# Side-chain requirements of an antibody Fv modelled against a DUF3168 domain-containing protein

The surface that the binder covered on its target, a DUF3168 domain-containing protein, comprised an acidic helical segment, a hydrophobic patch on a helix ending in glycine, and the adjoining polar loops. All structures and outcomes were computed rather than measured, and real binding may differ.

Target sequence: MPVLAAWPPAARIVGAVVDDVGTVVGETGTDLLVLLQGGQRVIRVRRIGGTDDRVTDIARIDVRVYAVDLSNAEVGSESVRQCLLSGPVATAHGVLDRAETEVGPQEVPSPDPENYRVVSATYRVSVRRR

Starting antibody Fv: VH: QVQLQESGPGLVKPSETLSLTCTVSGFSIFNHNLHWVRQAPGKGLEWLGVIYITEKTYYNTPFTSRLTISVDTSKNQFSLKLSSVTAADTAVYYCARDKNLYFDHWGQGTLVTVSS VL: EIVLTQSPDFQSVTPKEKVTITCRASQSVPGYLHWYQQKPDQSPKLLIKHISELQSGIPSRFSGSGSGTDFTLTINSLEAEDAATYYCQQINKGSWTFGQGTKLEIK

The two are predicted to dock like this:
Amino acid sequence: MPVLAAWPPAARIVGAVVDDVGTVVGETGTDLLVLLQGGQRVIRVRRIGGTDDRVTDIARIDVRVYAVDLSNAEVGSESVRQCLLSGPVATAHGVLDRAETEVGPQEVPSPDPENYRVVSATYRVSVRRR
Amino acid sequence: QVQLQESGPGLVKPSETLSLTCTVSGFSIFNHNLHWVRQAPGKGLEWLGVIYITEKTYYNTPFTSRLTISVDTSKNQFSLKLSSVTAADTAVYYCARDKNLYFDHWGQGTLVTVSS
Amino acid sequence: EIVLTQSPDFQSVTPKEKVTITCRASQSVPGYLHWYQQKPDQSPKLLIKHISELQSGIPSRFSGSGSGTDFTLTINSLEAEDAATYYCQQINKGSWTFGQGTKLEIK
């Protein structure tokens, strides 16, 4: 039996869907404070788990929104939520078939609370093989 | 599609206030910084100021006493007011948005002439 | 305050030539240098972001390079439609600055 193709990377798909809300960052090469001081929100998207039914990858995705103040981080996190819940979205990395909120937006501890605040939410995201 | 469109009077008398509005569509103004840039006839681009998504404003130093940038989120609009204008303020005025610290979309521009 | 100085101010060019435009910053610029094209009677258009990253929909004949204080926009094999004025732009601590512009005309 041949090896099945990998699912498209769910975290990259989510990043593409929410790209309008803020600067989506990878692991390296990003100056968080420069972006925040230039009036941007910053978004970090991480896969933190998930399951599958052999056809659909069902990823647990943590989305963190960084902003200079809490109100703006909350607005950004809600915008992310509505982008993800608004139905199927095709991206360059694959199709977001569907998302559900697992844990709604909530403030989490900031490593540097004098300079920025962090709002996190967790989603269950469905992606199929191409 | 993302669009920005400037509007306002094309002629303003000296010493009065220049007032422009930029109407945006195809994106949420809660997610982008919004800028005004101008270009005097035959000259280069001059950045005037920005209103951040936090509604904090920053103005280019020569304009700090005369410039006000504001936003009306219910109308998807942001505005420029430049007080005490002179002939030196005659220019094409552009609105622009920034994402990731560059201007990815610009309005078509509107010429404002300051003349008696 | 950072001043961006472009060179040359003006250049008359022949189609198919390679064209190089420079932008020199008065202080080191950390990766937030961008290039815009403005055709006659049009608004500016983003060409290159973050020194060297080509904007979507921009032809591959455009490229950017540089670091520190010295940056270059290159047009490989110029086309007639590339006649325009080119601006570099940077941001530092909320201050947004354009170079004075470089105008390219077709011979």
């Amino acid at each position: 039996m041949p090896v099945l193709a990998a699912w498209p990377p769910a975290a990259r798909i989510v990043g593409a869907v929410v790209d309008d809300v803020g600067t989506v960052v990878g692991e390296t090469g990003t100056d968080l404070l420069v972006l925040l001081q230039g009036g941007q929100r910053v978004i970090r998207v991480r896969r933190i788990g998930g399951t599958d039914d052999r056809v659909t990858d069902i990823a647990r995705i943590d989305v963190r929104v960084y902003a200079v103040d809490l109100s703006n981080a909350e607005v950004g996190s809600e915008s992310v939520r509505q982008c993800l819940l608004s139905g199927p979205v095709a991206t360059a990395h694959g199709v977001l078939d569907r998302a559900e909120t697992e844990v709604g937006p909530q403030e989490v501890p900031s490593p540097d609370p004098e300079n920025y605040r962090v709002v996190s939410a967790t989603y269950r995201v469905s992606v199929r093989r191409r | 599609q993302v669009q920005l469109q400037e509007s306002g009077p094309g002629l303003v008398k000296p010493s009065e206030t220049l007032s422009l509005t930029c109407t945006v569509s195809g994106f949420s103004i809660f997610n982008h910084n919004l800028h005004w840039v101008r270009q005097a006839p035959g000259k280069g681009l001059e950045w005037l100021g920005v209103i951040y998504i936090t509604e904090k404003t920053y103005y280019n130093t020569p304009f700090t006493s005369r410039l006000t940038i504001s936003v009306d989120t219910s109308k998807n609009q942001f505005s420029l007011k430049l007080s005490s204008v002179t002939a030196a303020d005659t220019a094409v005025y552009y609105c622009a948005r920034d994402k990731n610290l560059y201007f990815d979309h610009w309005g078509q521009g509107t010429l404002v002439t300051v003349s008696s | 305050e950072i001043v961006l100085t472009q060179s040359p101010d003006f250049q008359s060019v022949t189609p198919k030539e390679k064209v190089t435009i420079t932008c020199r910053a008065s202080q080191s610029v950390p990766g937030y240098l961008h290039w815009y094209q403005q055709k006659p009677d049009q608004s500016p258009k983003l060409l290159i972001k973050h020194i060297s990253e080509l904007q979507s929909g921009i032809p591959s004949r455009f490229s950017g390079s540089g670091s520190g204080t010295d940056f270059t926009l290159t047009i490989n094999s110029l086309e007639a439609e590339d006649a325009a004025t080119y601006y570099c732009q940077q941001i530092n601590k909320g201050s947004w600055t354009f170079g004075q512009g470089t105008k390219l005309e077709i011979k």

Binder residues carry the prefix H: (heavy chain) or L: (light chain), target residues carry none, and numbering is sequential along each chain. Initially, the heavy-chain loops met the target at D19 to T23, V34, L35, G38 to R41 and N72, while the light chain touched only V34. Each variant was made from, and compared with, the best design so far, termed the incumbent.

## 1. H:I53→V

Carrying H:I53→V, the binder was predicted to interact more weakly than the incumbent. The CDR-H2 isoleucine had rested against R41 and N72, whereas valine gave no reliable pose. Being one carbon shorter, it may have failed to span them.

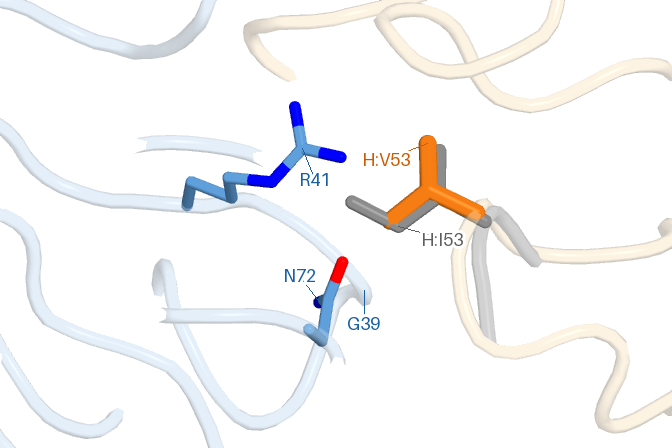
H:I53→V laid onto the earlier pose, with the old side chain gray, the new one orange, and target residues G39, R41 and N72 blue. In every panel, a dashed line is a polar contact in that particular model; the discussion ignores those that don't recur across predictions.

## 2. H:N31→Q

H:N31→Q appeared highly detrimental to predicted binding. In CDR-H1, asparagine had lain against D20 and V21 and hydrogen-bonded to R41; the glutamine variant could not be placed with confidence. Both carry an amide, so the added length was the likely difficulty.

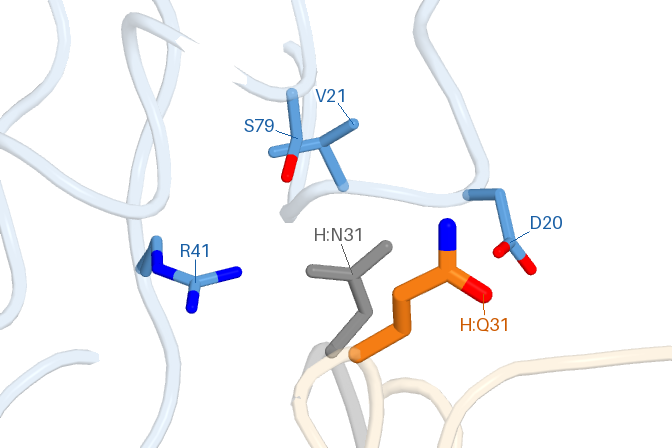
H:N31→Q superimposed on the earlier pose, beside D20, V21, R41 and S79.

## 3. H:L101→I

For H:L101→I, the prediction was of severe harm to binding. This CDR-H3 leucine had nestled among V34, L35, G38 and Q40, and its isomer yielded no dependable pose. Hydrophobicity alone seemed insufficient, perhaps because branching next to the backbone fitted poorly.

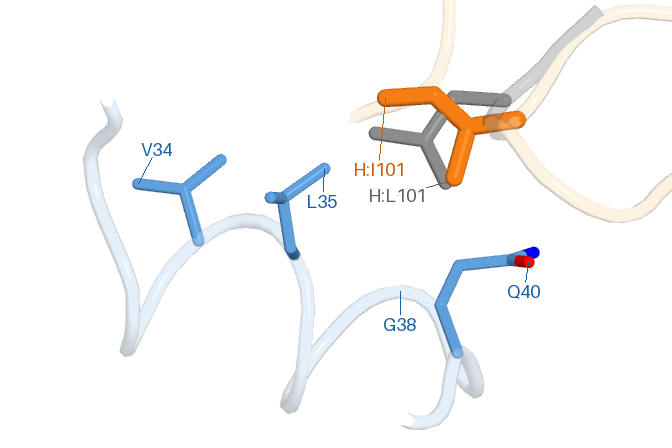
H:L101→I among target residues V34, L35, G38 and Q40.

## 4. L:G31→R

Adding L:G31→R was expected to tighten binding. The CDR-L1 glycine had made no persistent contact, whereas arginine hydrogen-bonded to the backbone of target G29. Its long side chain plausibly brought a donor within reach of an unused partner, and this variant became the incumbent.

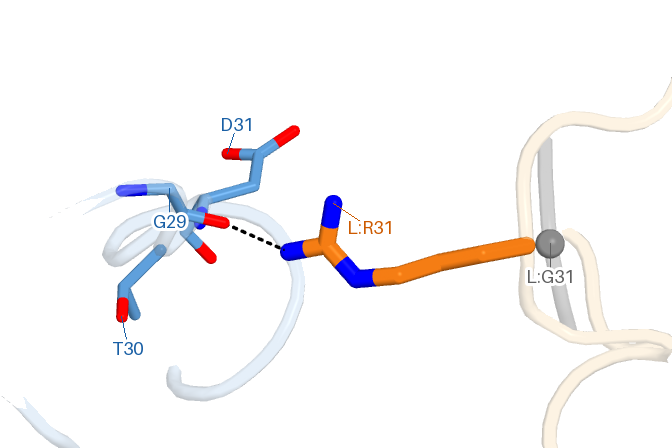
L:G31→R near target residues G29, T30 and D31.

## 5. H:N100→T

With H:N100→T, the modelled interaction roughly matched that of the incumbent. Threonine reproduced the contacts of the CDR-H3 asparagine, touching and hydrogen-bonding to T23 while its backbone bonded to Q40. A hydroxyl apparently could stand in for the amide, although H:H32 lost its packing against D20. The mutation was not retained.

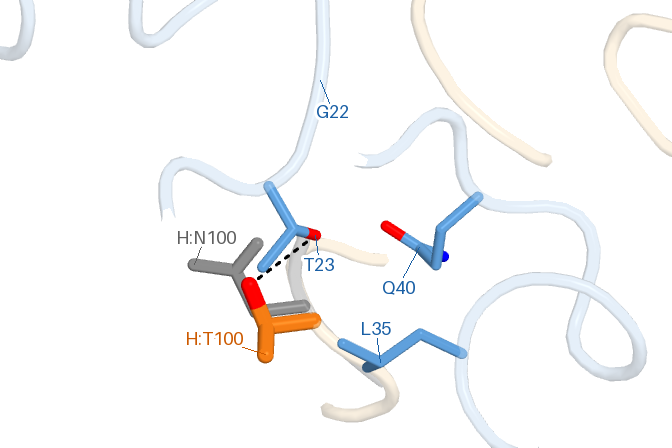
H:N100→T with G22, T23, L35 and Q40 of the target.

## 6. H:Y52→N

H:Y52→N appeared very damaging to computed binding. The CDR-H2 tyrosine had covered G38 and G39, and asparagine left the pose uncertain. Glycines expose flat stretches of backbone, which a ring probably covered better than a small amide could.

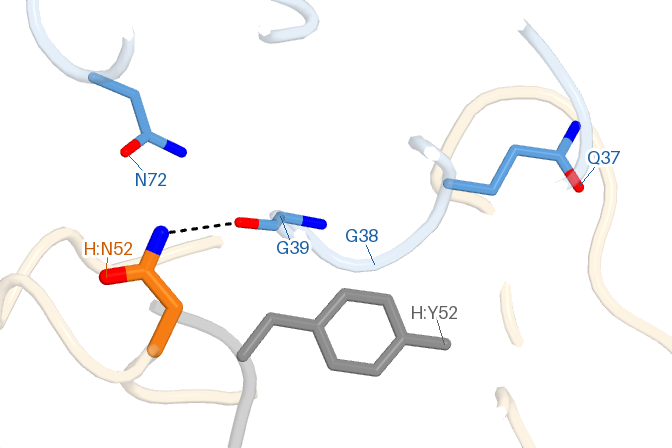
H:Y52→N facing Q37, G38, G39 and N72.

## 7. H:N100→S

H:N100→S seemed, in the model, to help binding. Serine kept the packing and hydrogen bond with T23 and the backbone bond to Q40, so the contacts did not explain the gain. A smaller polar group may simply have fitted more easily. The mutation joined L:G31→R in the incumbent.

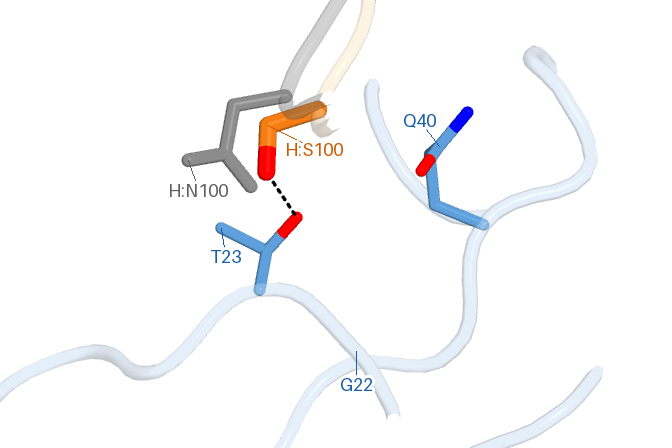
H:N100→S beside target residues G22, T23 and Q40.

## 8. H:Y52→T

Introducing H:Y52→T was predicted to make binding much weaker. In the incumbent, tyrosine covered both glycines and by now also hydrogen-bonded to the Q37 backbone. Threonine reached only G38, and H:N33 lost contact with G39, again suggesting that a short side chain could not replace the ring.

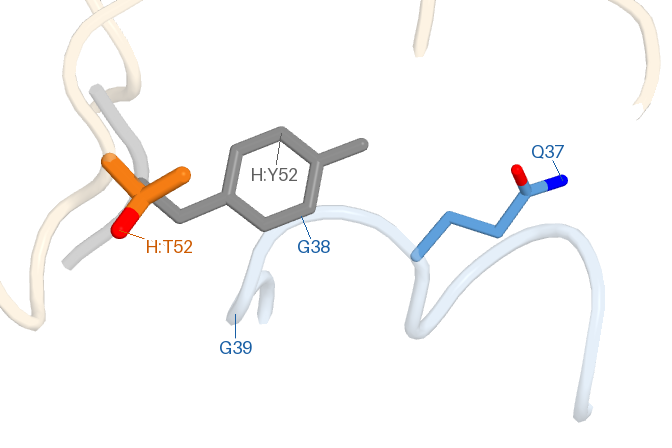
H:Y52→T alongside Q37, G38 and G39.

## 9. H:L101→P

Bearing H:L101→P, the binder formed a far weaker predicted interaction than the incumbent. Leucine had touched L35, G38 and Q40; proline kept only L35. The hydrogen bonds from H:H32 to the D20 backbone and from H:Y52 to the Q37 backbone also disappeared, as did the packing of H:N33 against G39. Proline's constrained backbone may have reshaped CDR-H3 and unsettled its neighbours.

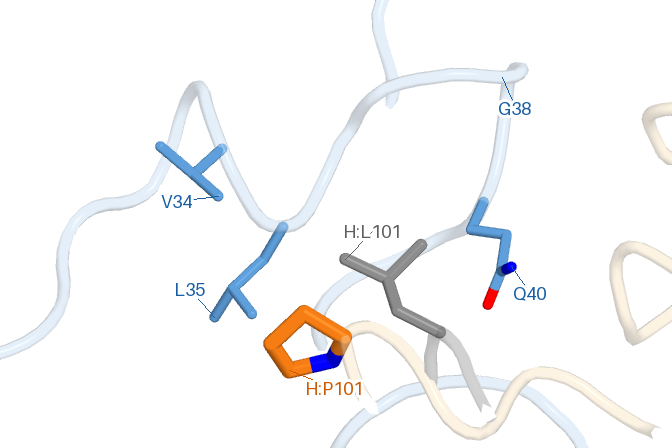
H:L101→P amid V34, L35, G38 and Q40.

## 10. H:F30→S

H:F30→S appeared largely inconsequential for modelled binding, and the incumbent stood. The CDR-H1 phenylalanine had bonded to R41 through its backbone, whereas serine only grazed that residue. The ring therefore seemed to contribute little.

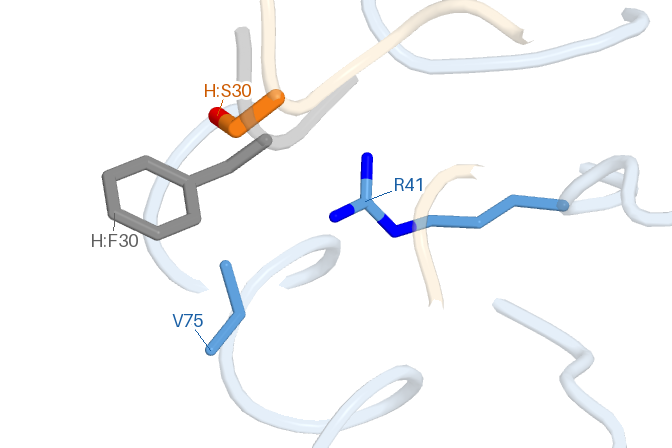
H:F30→S near target residues R41 and V75.

## 11. H:S100→M

The computed verdict on H:S100→M was that it hurt binding greatly. Methionine still lay against T23 and kept the backbone bond to Q40, but the hydrogen bond to T23 was lost. H:K99 also lost its bond to the G22 backbone, while H:N31 gained one to the D20 backbone. The T23 hydroxyl probably preferred a compact polar partner.

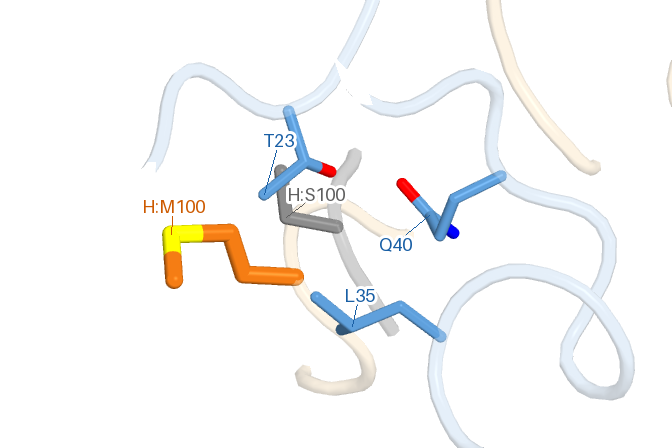
H:S100→M next to T23, L35 and Q40.

## 12. L:I91→Y

With L:I91→Y added, binding was expected to be tighter. The CDR-L3 isoleucine had lacked any stable contact, whereas tyrosine settled against V34 and G38. The larger side chain presumably bridged a gap to this nonpolar part of the helix. The mutation was carried forward with the earlier two.

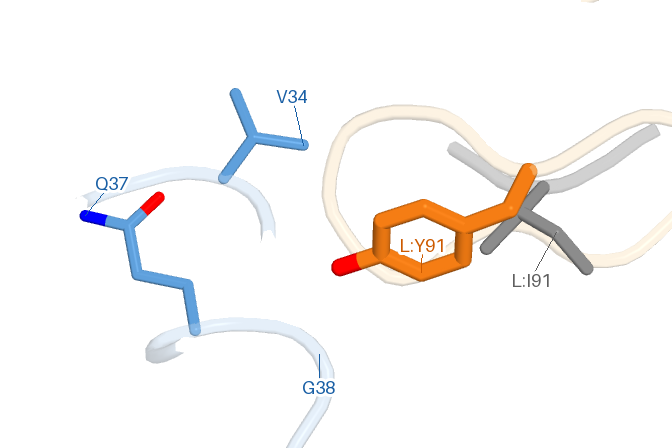
L:I91→Y opposite V34, Q37 and G38.

## 13. H:N33→S

Carrying H:N33→S, the binder was modelled as interacting far more weakly than the incumbent. The CDR-H1 asparagine had hydrogen-bonded to the G38 backbone and leaned on G39. Serine produced no trustworthy pose, possibly because it was too short to make that bond.

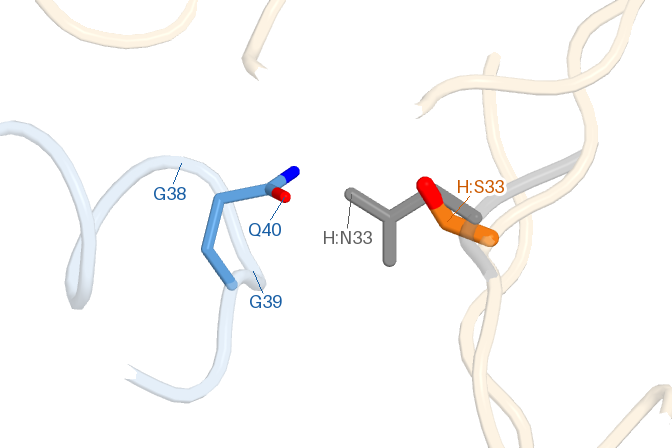
H:N33→S overlaid on the earlier pose, with G38, G39 and Q40.

## 14. L:Y32→I

L:Y32→I appeared roughly neutral for predicted binding and was not kept. This CDR-L1 position exchanged packing against V34 and L35 for contact with T30. Elsewhere, H:N31 gained packing and a hydrogen bond with D20, and H:K99 a salt bridge with E27. Conversely, H:H32 stopped packing against D20, as did H:K99 against D19, and H:Y52 lost its bond to Q37. Gains and losses may have cancelled.

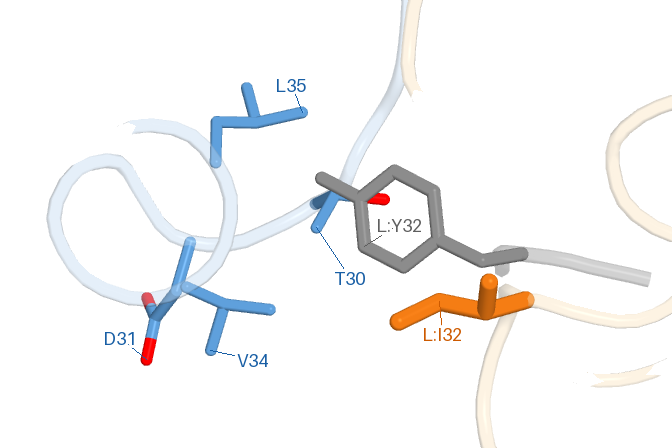
L:Y32→I with target residues T30, D31, V34 and L35.

## 15. H:Y52→R

For H:Y52→R, the prediction indicated a large loss of binding. Yet arginine preserved the bond to the Q37 backbone and the contact with both glycines. H:N31 gained packing and a hydrogen bond with D20, and H:K99 stopped packing against D19, but these shifts had also accompanied the neutral variant 14. The contacts thus left the result unexplained; partly burying a flexible, charged side chain may have been costly.

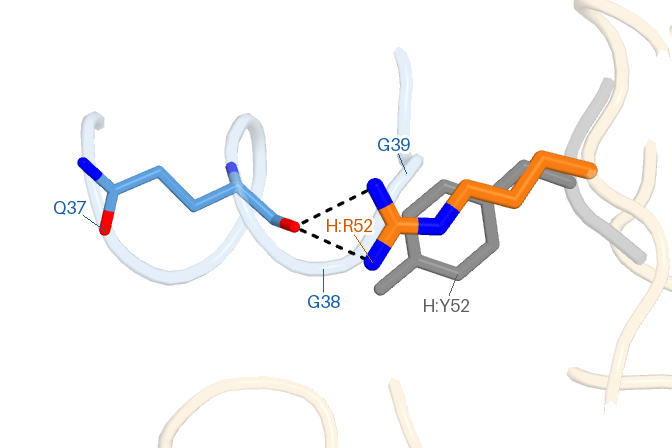
H:Y52→R against Q37, G38 and G39.

## The resulting design and the preferences of the target

The best design overall was variant 12, which combined L:G31→R, H:N100→S and L:I91→Y. It ranked far above the start in predicted binding, and its interface was modelled with confidence.

Final sequence: VH: QVQLQESGPGLVKPSETLSLTCTVSGFSIFNHNLHWVRQAPGKGLEWLGVIYITEKTYYNTPFTSRLTISVDTSKNQFSLKLSSVTAADTAVYYCARDKSLYFDHWGQGTLVTVSS VL: EIVLTQSPDFQSVTPKEKVTITCRASQSVPRYLHWYQQKPDQSPKLLIKHISELQSGIPSRFSGSGSGTDFTLTINSLEAEDAATYYCQQYNKGSWTFGQGTKLEIK

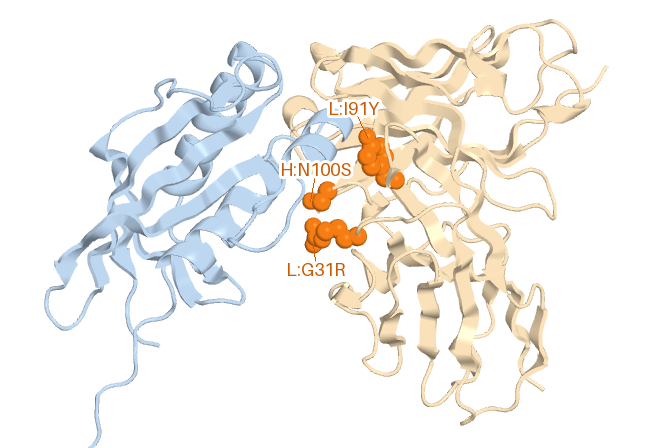
The whole final complex, with the target pale blue, the binder pale orange, and side chains differing from the start as orange spheres.

The predictions favored a close fit around target residues V34 to Q40: leucine at H:101 against L35, G38 and Q40, tyrosine at H:52 over the glycine pair, asparagine at H:33 bonding to the G38 backbone, and tyrosine at L:91 against V34 and G38. Beside R41, they preferred asparagine at H:31 and isoleucine at H:53. At H:100, they favored a small hydrogen-bonding partner for T23, with serine the best of those tried. Arginine at L:31 also helped, although its bond to G29 was not among the final contacts. H:R97 and H:K99 formed salt bridges with D20 and D19, respectively, while H:H32 bonded to D20 and H:D98 to Q40, but none of these four was varied.

H:30 and L:32 each tolerated the one replacement tested. The predictions favored avoiding short or positively charged residues at H:52, isoleucine or proline at H:101, methionine at H:100, and even modest changes of side-chain length at H:31, H:33 and H:53.